The binder covers a surface of an M1 family aminopeptidase from an unclassified Streptomyces, where an acidic loop lies beside helices bearing aromatic and charged side chains. The binder is a 71-residue minibinder that meets this surface with two helices.

Target, possibly one domain of the enzyme: GTKEEGGATVHEIAHQWWYGVVGNDEYNSPWLDESFAQYANARYYRWDGFECSPDDSWPSATAALTNSMAYWSTHRSEYFQVVYGIGPCVLADLEHVLGAGTMARLIKKYAHDHWYGVSTTADFKKAAQSMTHRDLAPFWRKHRIR

Starting binder: SKKEKEERKLEFYEREIKRRLKESEERLEIAQAQPNKSGDIKKAIKILKNHIKGYKLALEIAEEELEKVRQ

Folding the sequences together gives this model.
């Protein structure tokens, strides 16, 4: 933050000319935008009805957090459960693994590194791995982040 | 009730998707109206088009799921 990030108005004006702070392909990787939005809602606002279970409750063997809208358009009953339900909880679990301070730095670094660009799941994984000595590969596999 | 909770959750998602769709459409209009399009503006147009496509599908899904819950 900022003090450090400048005023919200400057940020909003940039959005009118460019894709937002972190460019995400909403069709190919909707989880990168939607799961973050819901995680932020839960983290910083009391949002009625938001609950995380200790285990991911995958609706099928083929559901993955990183599936595209092509998949979700043919598996419509799974979309909100996975992208809006499981995804924010995976990000909360990542915060637990990294610690709140490190997670905040990750989010800021990820946004800064991909300002006005298209970001991918691989970009996010690389940024997250740069913040910790832990090997996050088991984390990504556990949460079906491919 | 569980049904009512699910309905409210889906209504919230639908509202947020609609808002983001509208924002993306407005930004796309602004970007497309630029007389001299830099490489960055061209990238933004491509990203915004994908956002709109994704949000339109997400909205269709939200409306379908709401119909089921309300039945």

Binder helix 1 lies against target D33, E34, Q38, F80 and Y84. Helix 2 runs from the target's N24–Y27 loop toward M69, R76 and Y79. All structures here are modeled, so every effect on binding is a prediction. Each mutant is built on the reference, the best design so far, and compared with it.

## Mutant 1: F12R/G54A

In the starting binder, F12 rests against target W47, while G54 only grazes target E26, Y27 and M69. Here's what F12R/G54A does in the model: it raises affinity, and this mutant becomes the reference.

The binder settles into a new position. R12 and E16 hydrogen-bond to target Q38, and the A54 methyl group sits against target E26 and Y27. Alanine also suits a helix better than glycine, but either edit could account for the gain.

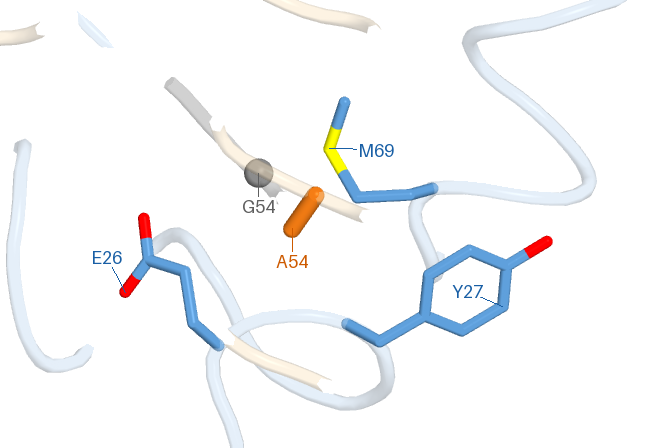
G54A beside target E26, Y27 and M69, with the old side chain in gray, the new one in orange and target residues in blue. In every panel, a dashed line is a polar contact in that particular model; the text counts only contacts that most of the models share.

## Mutant 2: A54E

A54 nestles against target E26 and Y27. Consider A54E: predicted affinity is sharply lowered.

The glutamate brings its negative charge close to target E26 and E34. The binder moves, and N50 loses its hydrogen bond to target D25. Repulsion, perhaps with crowding, is the likely cause.

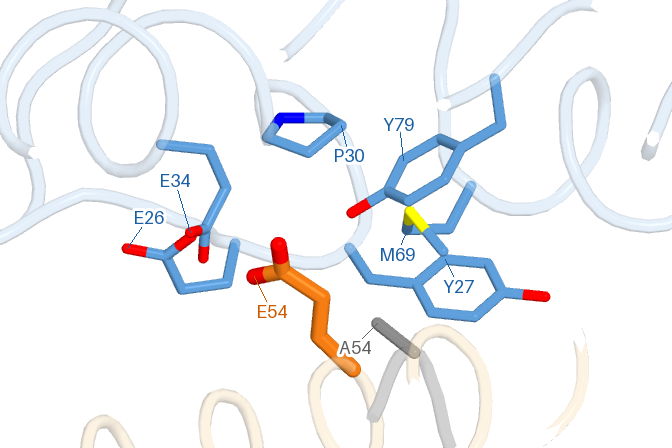
A54E with target E26, Y27, E34 and M69.

## Mutant 3: Y13H/L57M

Y13 lies against target Q38, F80 and Y84, and L57 against target M69 and S73. Y13H/L57M likely makes a looser binder, according to the model.

H13 keeps the aromatic neighbors but misses target Q38, as R12 now does too. M57 contacts target Y27 and M69. The smaller ring may fill its site less well, though the methionine could also contribute.

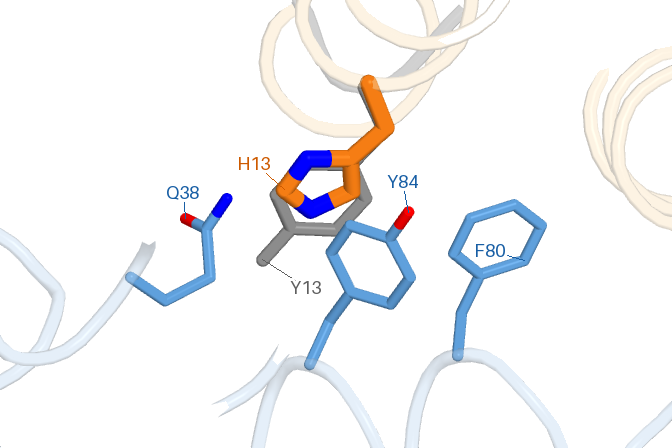
Y13H with target Q38, F80 and Y84.

## Mutant 4: E16D/N50K/E60T

E16 hydrogen-bonds to target Q38, N50 hydrogen-bonds to target D25 and touches Y27, and E60 forms a salt bridge with target R76. Applied to the reference, E16D/N50K/E60T is predicted to disfavor binding.

D16 bonds to target H11 instead, near the like charge of target E12, and T60 scarcely reaches target R76. K50 gains a salt bridge to target D25, apparently too little to offset the losses.

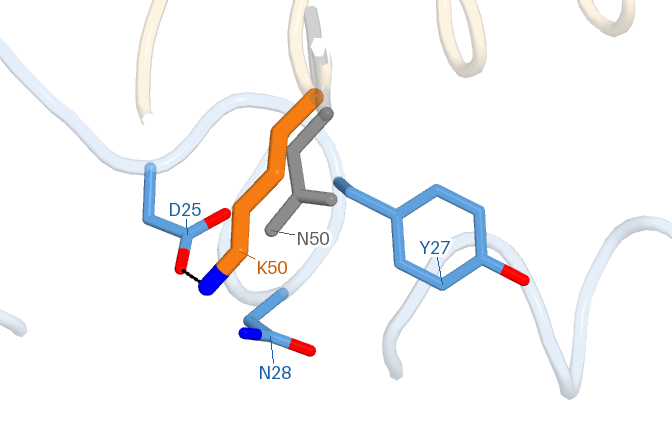
N50K with target D25, Y27 and N28.

## Mutant 5: Y13V/R20N/L57Y

Y13 contacts target Q38, F80 and Y84, R20 pairs with target D33 and touches Y19, and L57 meets target M69 and S73. Here's what Y13V/R20N/L57Y does: it greatly lowers predicted affinity.

The model finds no reliable placement for this binder, so there are no new contacts to interpret. Losing a ring, losing a charge and adding bulk are all possible causes.

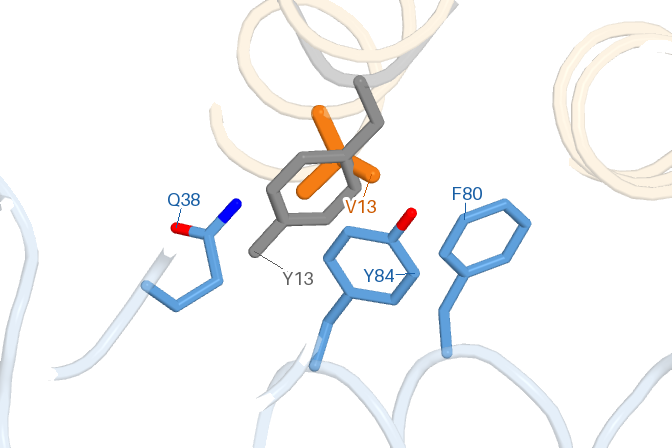
Y13V with target Q38, F80 and Y84.

## Mutant 6: A58M/E64Q

A58 sits against target Y79, and E64 forms a salt bridge with target R76. Consider A58M/E64Q: computed affinity falls far below that of the reference.

M58 reaches target M69, while Q64 loses the salt bridge. The binder is displaced, and R12, Y13 and E16 all leave target Q38. Methionine may be too large here, but the lost charge is another candidate.

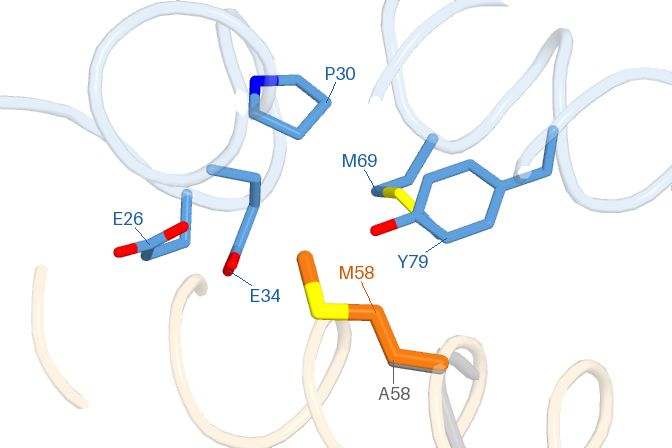
A58M with target E34, M69 and Y79, the old binder superimposed on the new pose.

## Mutant 7: R20Y/E64I

R20 and E64 form salt bridges with target D33 and R76, respectively. R20Y/E64I likely gives a looser binder in the prediction.

Y20 merely brushes target E34 and A37. I64 leans on target R76, which also loses its bridge to E60. Nonpolar contact seems a poor substitute for charge pairing at one or both sites.

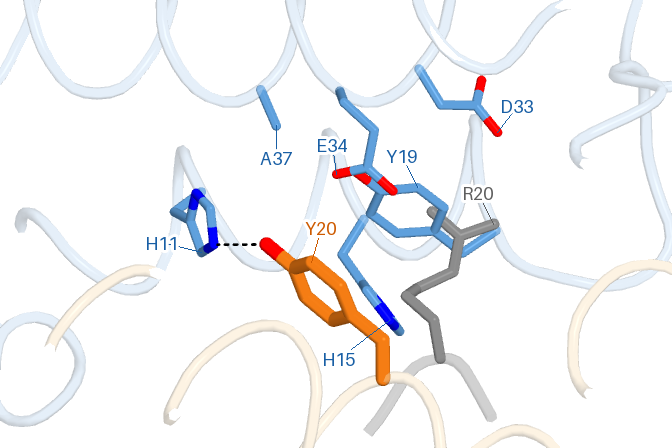
R20Y with target Y19, D33, E34 and A37.

## Mutant 8: E60M

E60 pairs with target R76. Applied to the reference, E60M disfavors binding in the model.

Methionine hardly contacts the arginine, and the rest of the interface holds. Because this edit stands alone, it is good evidence that the salt bridge contributes.

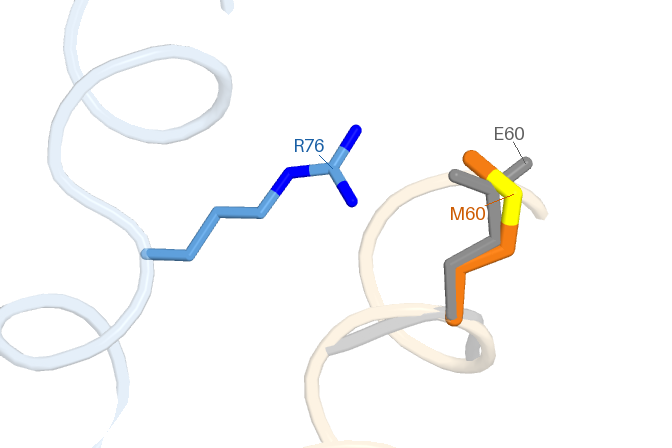
E60M beside target R76.

## Mutant 9: N50Q/I61A

N50 engages target D25 and Y27, and I61 fits against target R76, Y79 and F80. Here's what N50Q/I61A does to computed affinity: it lowers it steeply.

No dependable bound arrangement emerges. Alanine could leave a hydrophobic gap, and glutamine could overshoot the hydrogen bond, but these effects cannot be separated.

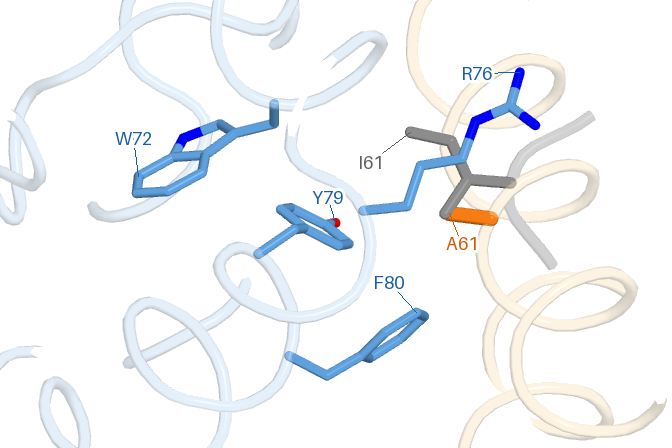
I61A with target W72, R76, Y79 and F80.

## Mutant 10: E60Q/E65D

E60 bridges to target R76, while E65 lightly touches target R76, S77 and F80. Consider E60Q/E65D: the modeled affinity is much lower.

Q60 loses the salt bridge, D65 only skims target F80, and Y55 loses a hydrogen bond to target D33. Glutamine preserves shape without charge, which again suggests that charge matters at position 60. Aspartate, a poorer helix former, may add to the penalty.

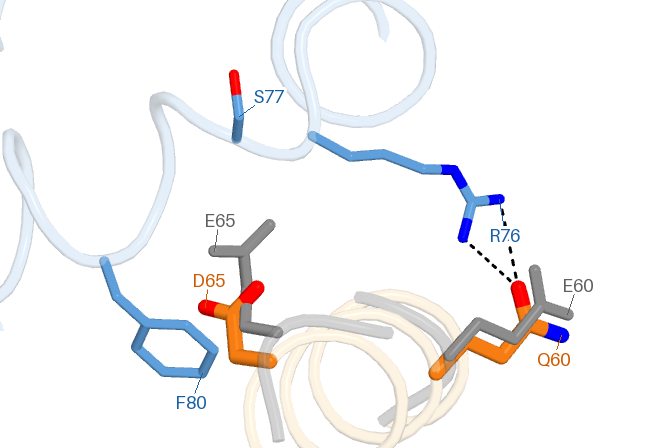
E65D and E60Q with target R76, S77 and F80.

## Mutant 11: I61M

I61 contacts target R76, Y79 and F80. I61M likely makes a tighter binder by the model's estimate, and it becomes the reference.

M61 keeps target R76 and Y79 and exchanges F80 for W72. Its longer, flexible side chain probably fits this aromatic recess better than branched isoleucine does.

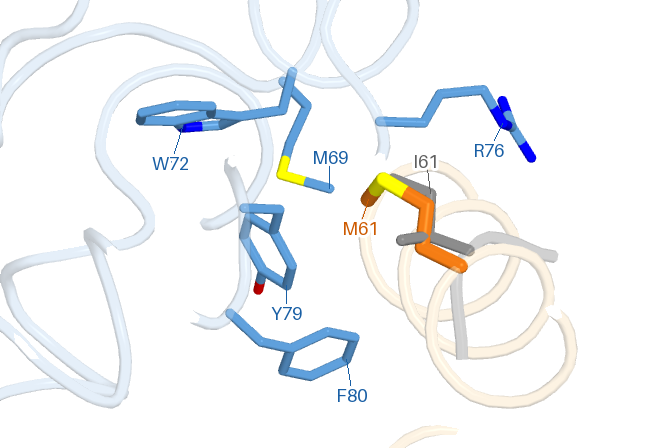
I61M with target M69, W72, R76, Y79 and F80.

## Mutant 12: R20Q/D40W

In this reference, R20 bridges to target D33 and E34, and D40 is at the fringe of target W18. Applied here, R20Q/D40W is predicted to strongly disfavor binding.

Neither new side chain holds a lasting contact with the target. The lost positive charge is the likelier explanation, although an exposed tryptophan may carry its own cost.

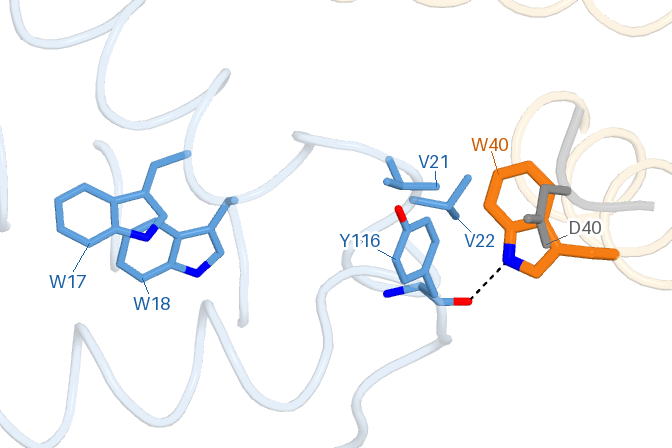
D40W with target W17, W18, V21, V22 and Y116.

## Mutant 13: Y13I/N50H

Y13 meets target Q38, F80 and Y84, and N50 meets target D25 and Y27. Here's what Y13I/N50H does: it lowers the expected affinity.

H50 reproduces the asparagine's contacts. I13 keeps target F80 and Y84 but misses Q38, which also loses its bond to E16. As with H13, this hints that tyrosine's reach matters, though neither edit is tested alone.

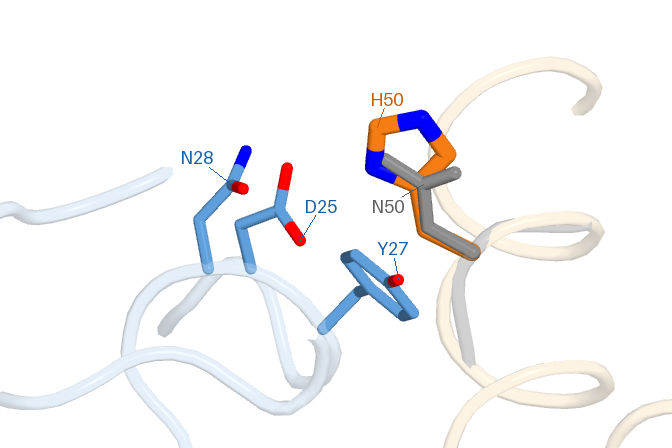
N50H with target D25, Y27 and N28.

## Mutant 14: L48Q/N50G/K53Q

L48 has no persistent target partner, N50 hydrogen-bonds to target D25, and K53 lies along target Y27. Consider L48Q/N50G/K53Q: predicted affinity is lowered by a wide margin.

Q48 remains out of contact and Q53 still meets target Y27, but G50 cannot make the side-chain hydrogen bond. R20 also loses target D33. Glycine may both loosen the hold on the loop and destabilize the helix, and replacing L48 could affect the binder's fold.

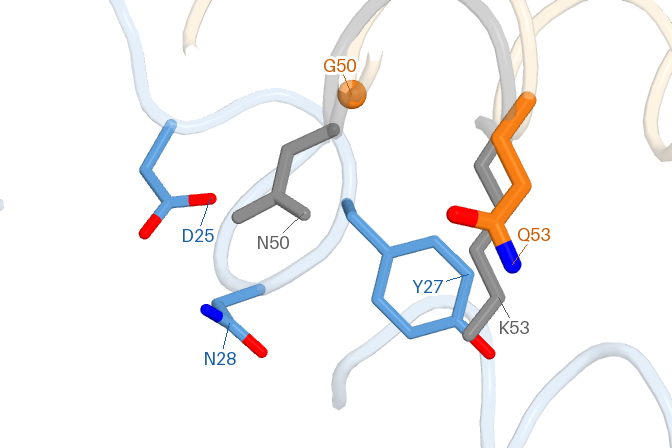
N50G and K53Q with target D25, Y27 and N28.

## Mutant 15: R20K/A31L/K53R

R20 pairs with target D33 and E34, A31 makes no regular target contact, and K53 rests on target Y27. R20K/A31L/K53R likely yields a tighter binder in the model, and all three edits pass into the reference.

K20 keeps both acidic partners, R53 stays on target Y27, and L31 remains off the interface. The contacts do not explain the gain, but they show that lysine can fill arginine's role at position 20.

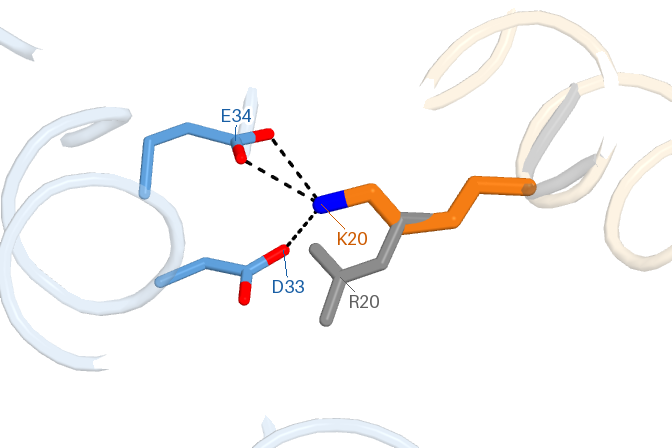
R20K with target D33 and E34, the old binder superimposed on the new pose.

## Mutant 16: L10Y

L10 has no stable contact with the target in this reference. Applied to it, L10Y is about binding-neutral in the prediction, and the edit is not kept.

Y10 does reach target F80. An extra contact at the rim may contribute little when other binder residues already cover that ring.

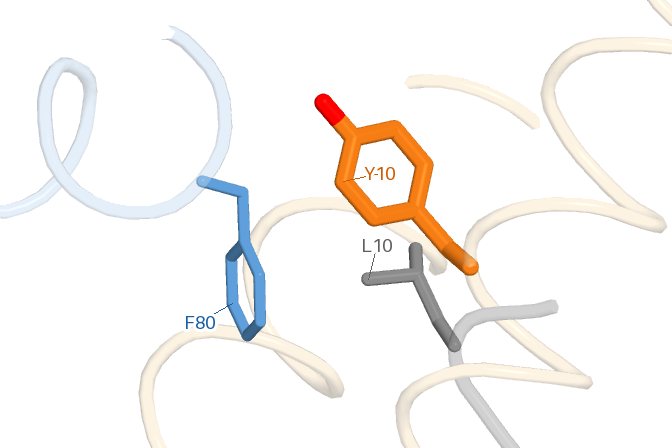
L10Y beside target F80.

## Mutant 17: H51N/A58M

H51 hydrogen-bonds to the backbone of target N24 and touches E26, and A58 sits against target Y79. Here's what H51N/A58M does: it lowers modeled affinity substantially.

N51 retains those partners and adds a backbone bond to target E26. M58 contacts target E34, M69 and Y79, while R12 and E16 lose target Q38. Both mutants carrying A58M lose these bonds, suggesting that bulk here pries helix 1 away, although the edit is never isolated.

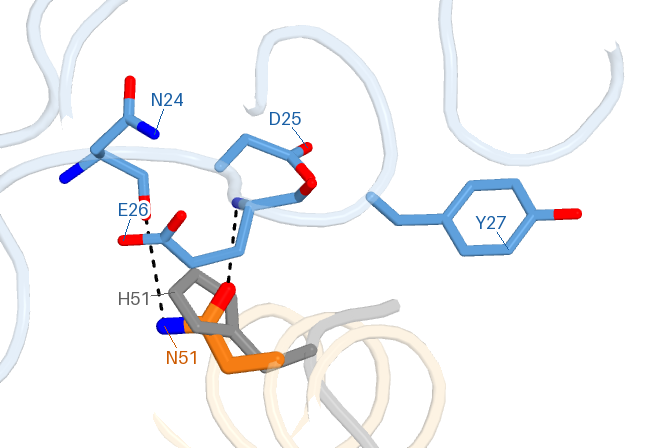
H51N with target N24, D25, E26 and Y27.

## What this target wants

The best design is mutant 15, which carries F12R/R20K/A31L/K53R/G54A/I61M. It has a confidently modeled interface and is predicted to bind far better than the start.

Final binder: SKKEKEERKLERYEREIKRKLKESEERLEILQAQPNKSGDIKKAIKILKNHIRAYKLALEMAEEELEKVRQ

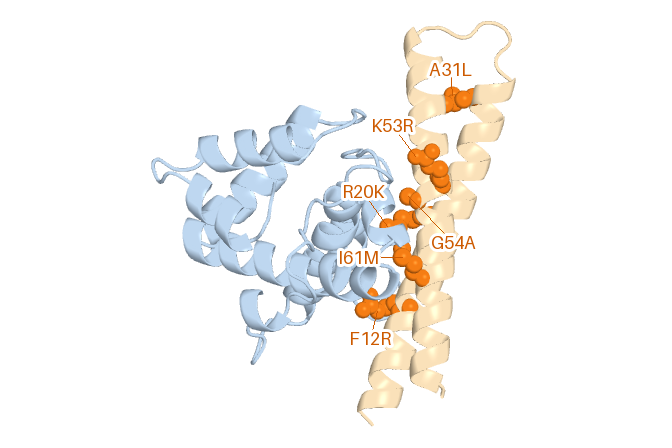
The final complex, with the target in pale blue, the binder in pale orange and side chains that differ from the start as orange spheres.

On binder helix 1, the predictions favor a positive charge at position 20, facing target D33 and E34. They also favor tyrosine at 13, against target Q38, F80 and Y84, with R12 and E16 hydrogen-bonding to target Q38.

On helix 2, the favored design holds the target's N24–Y27 loop with hydrogen bonds from N50 and H51 and close contact from R53. Small alanines occupy 54 and 58, methionine at 61 reaches target W72 and Y79, and glutamates at 60 and 64 pair with target R76.

The clearest things to avoid, each shown by a single edit, are glutamate at 54 and trading the charge at 60 for a hydrophobic side chain. Less directly, the predictions argue against bulk at 58, smaller side chains at 13 or 61, glycine at 50, and neutral residues at 20 or 64.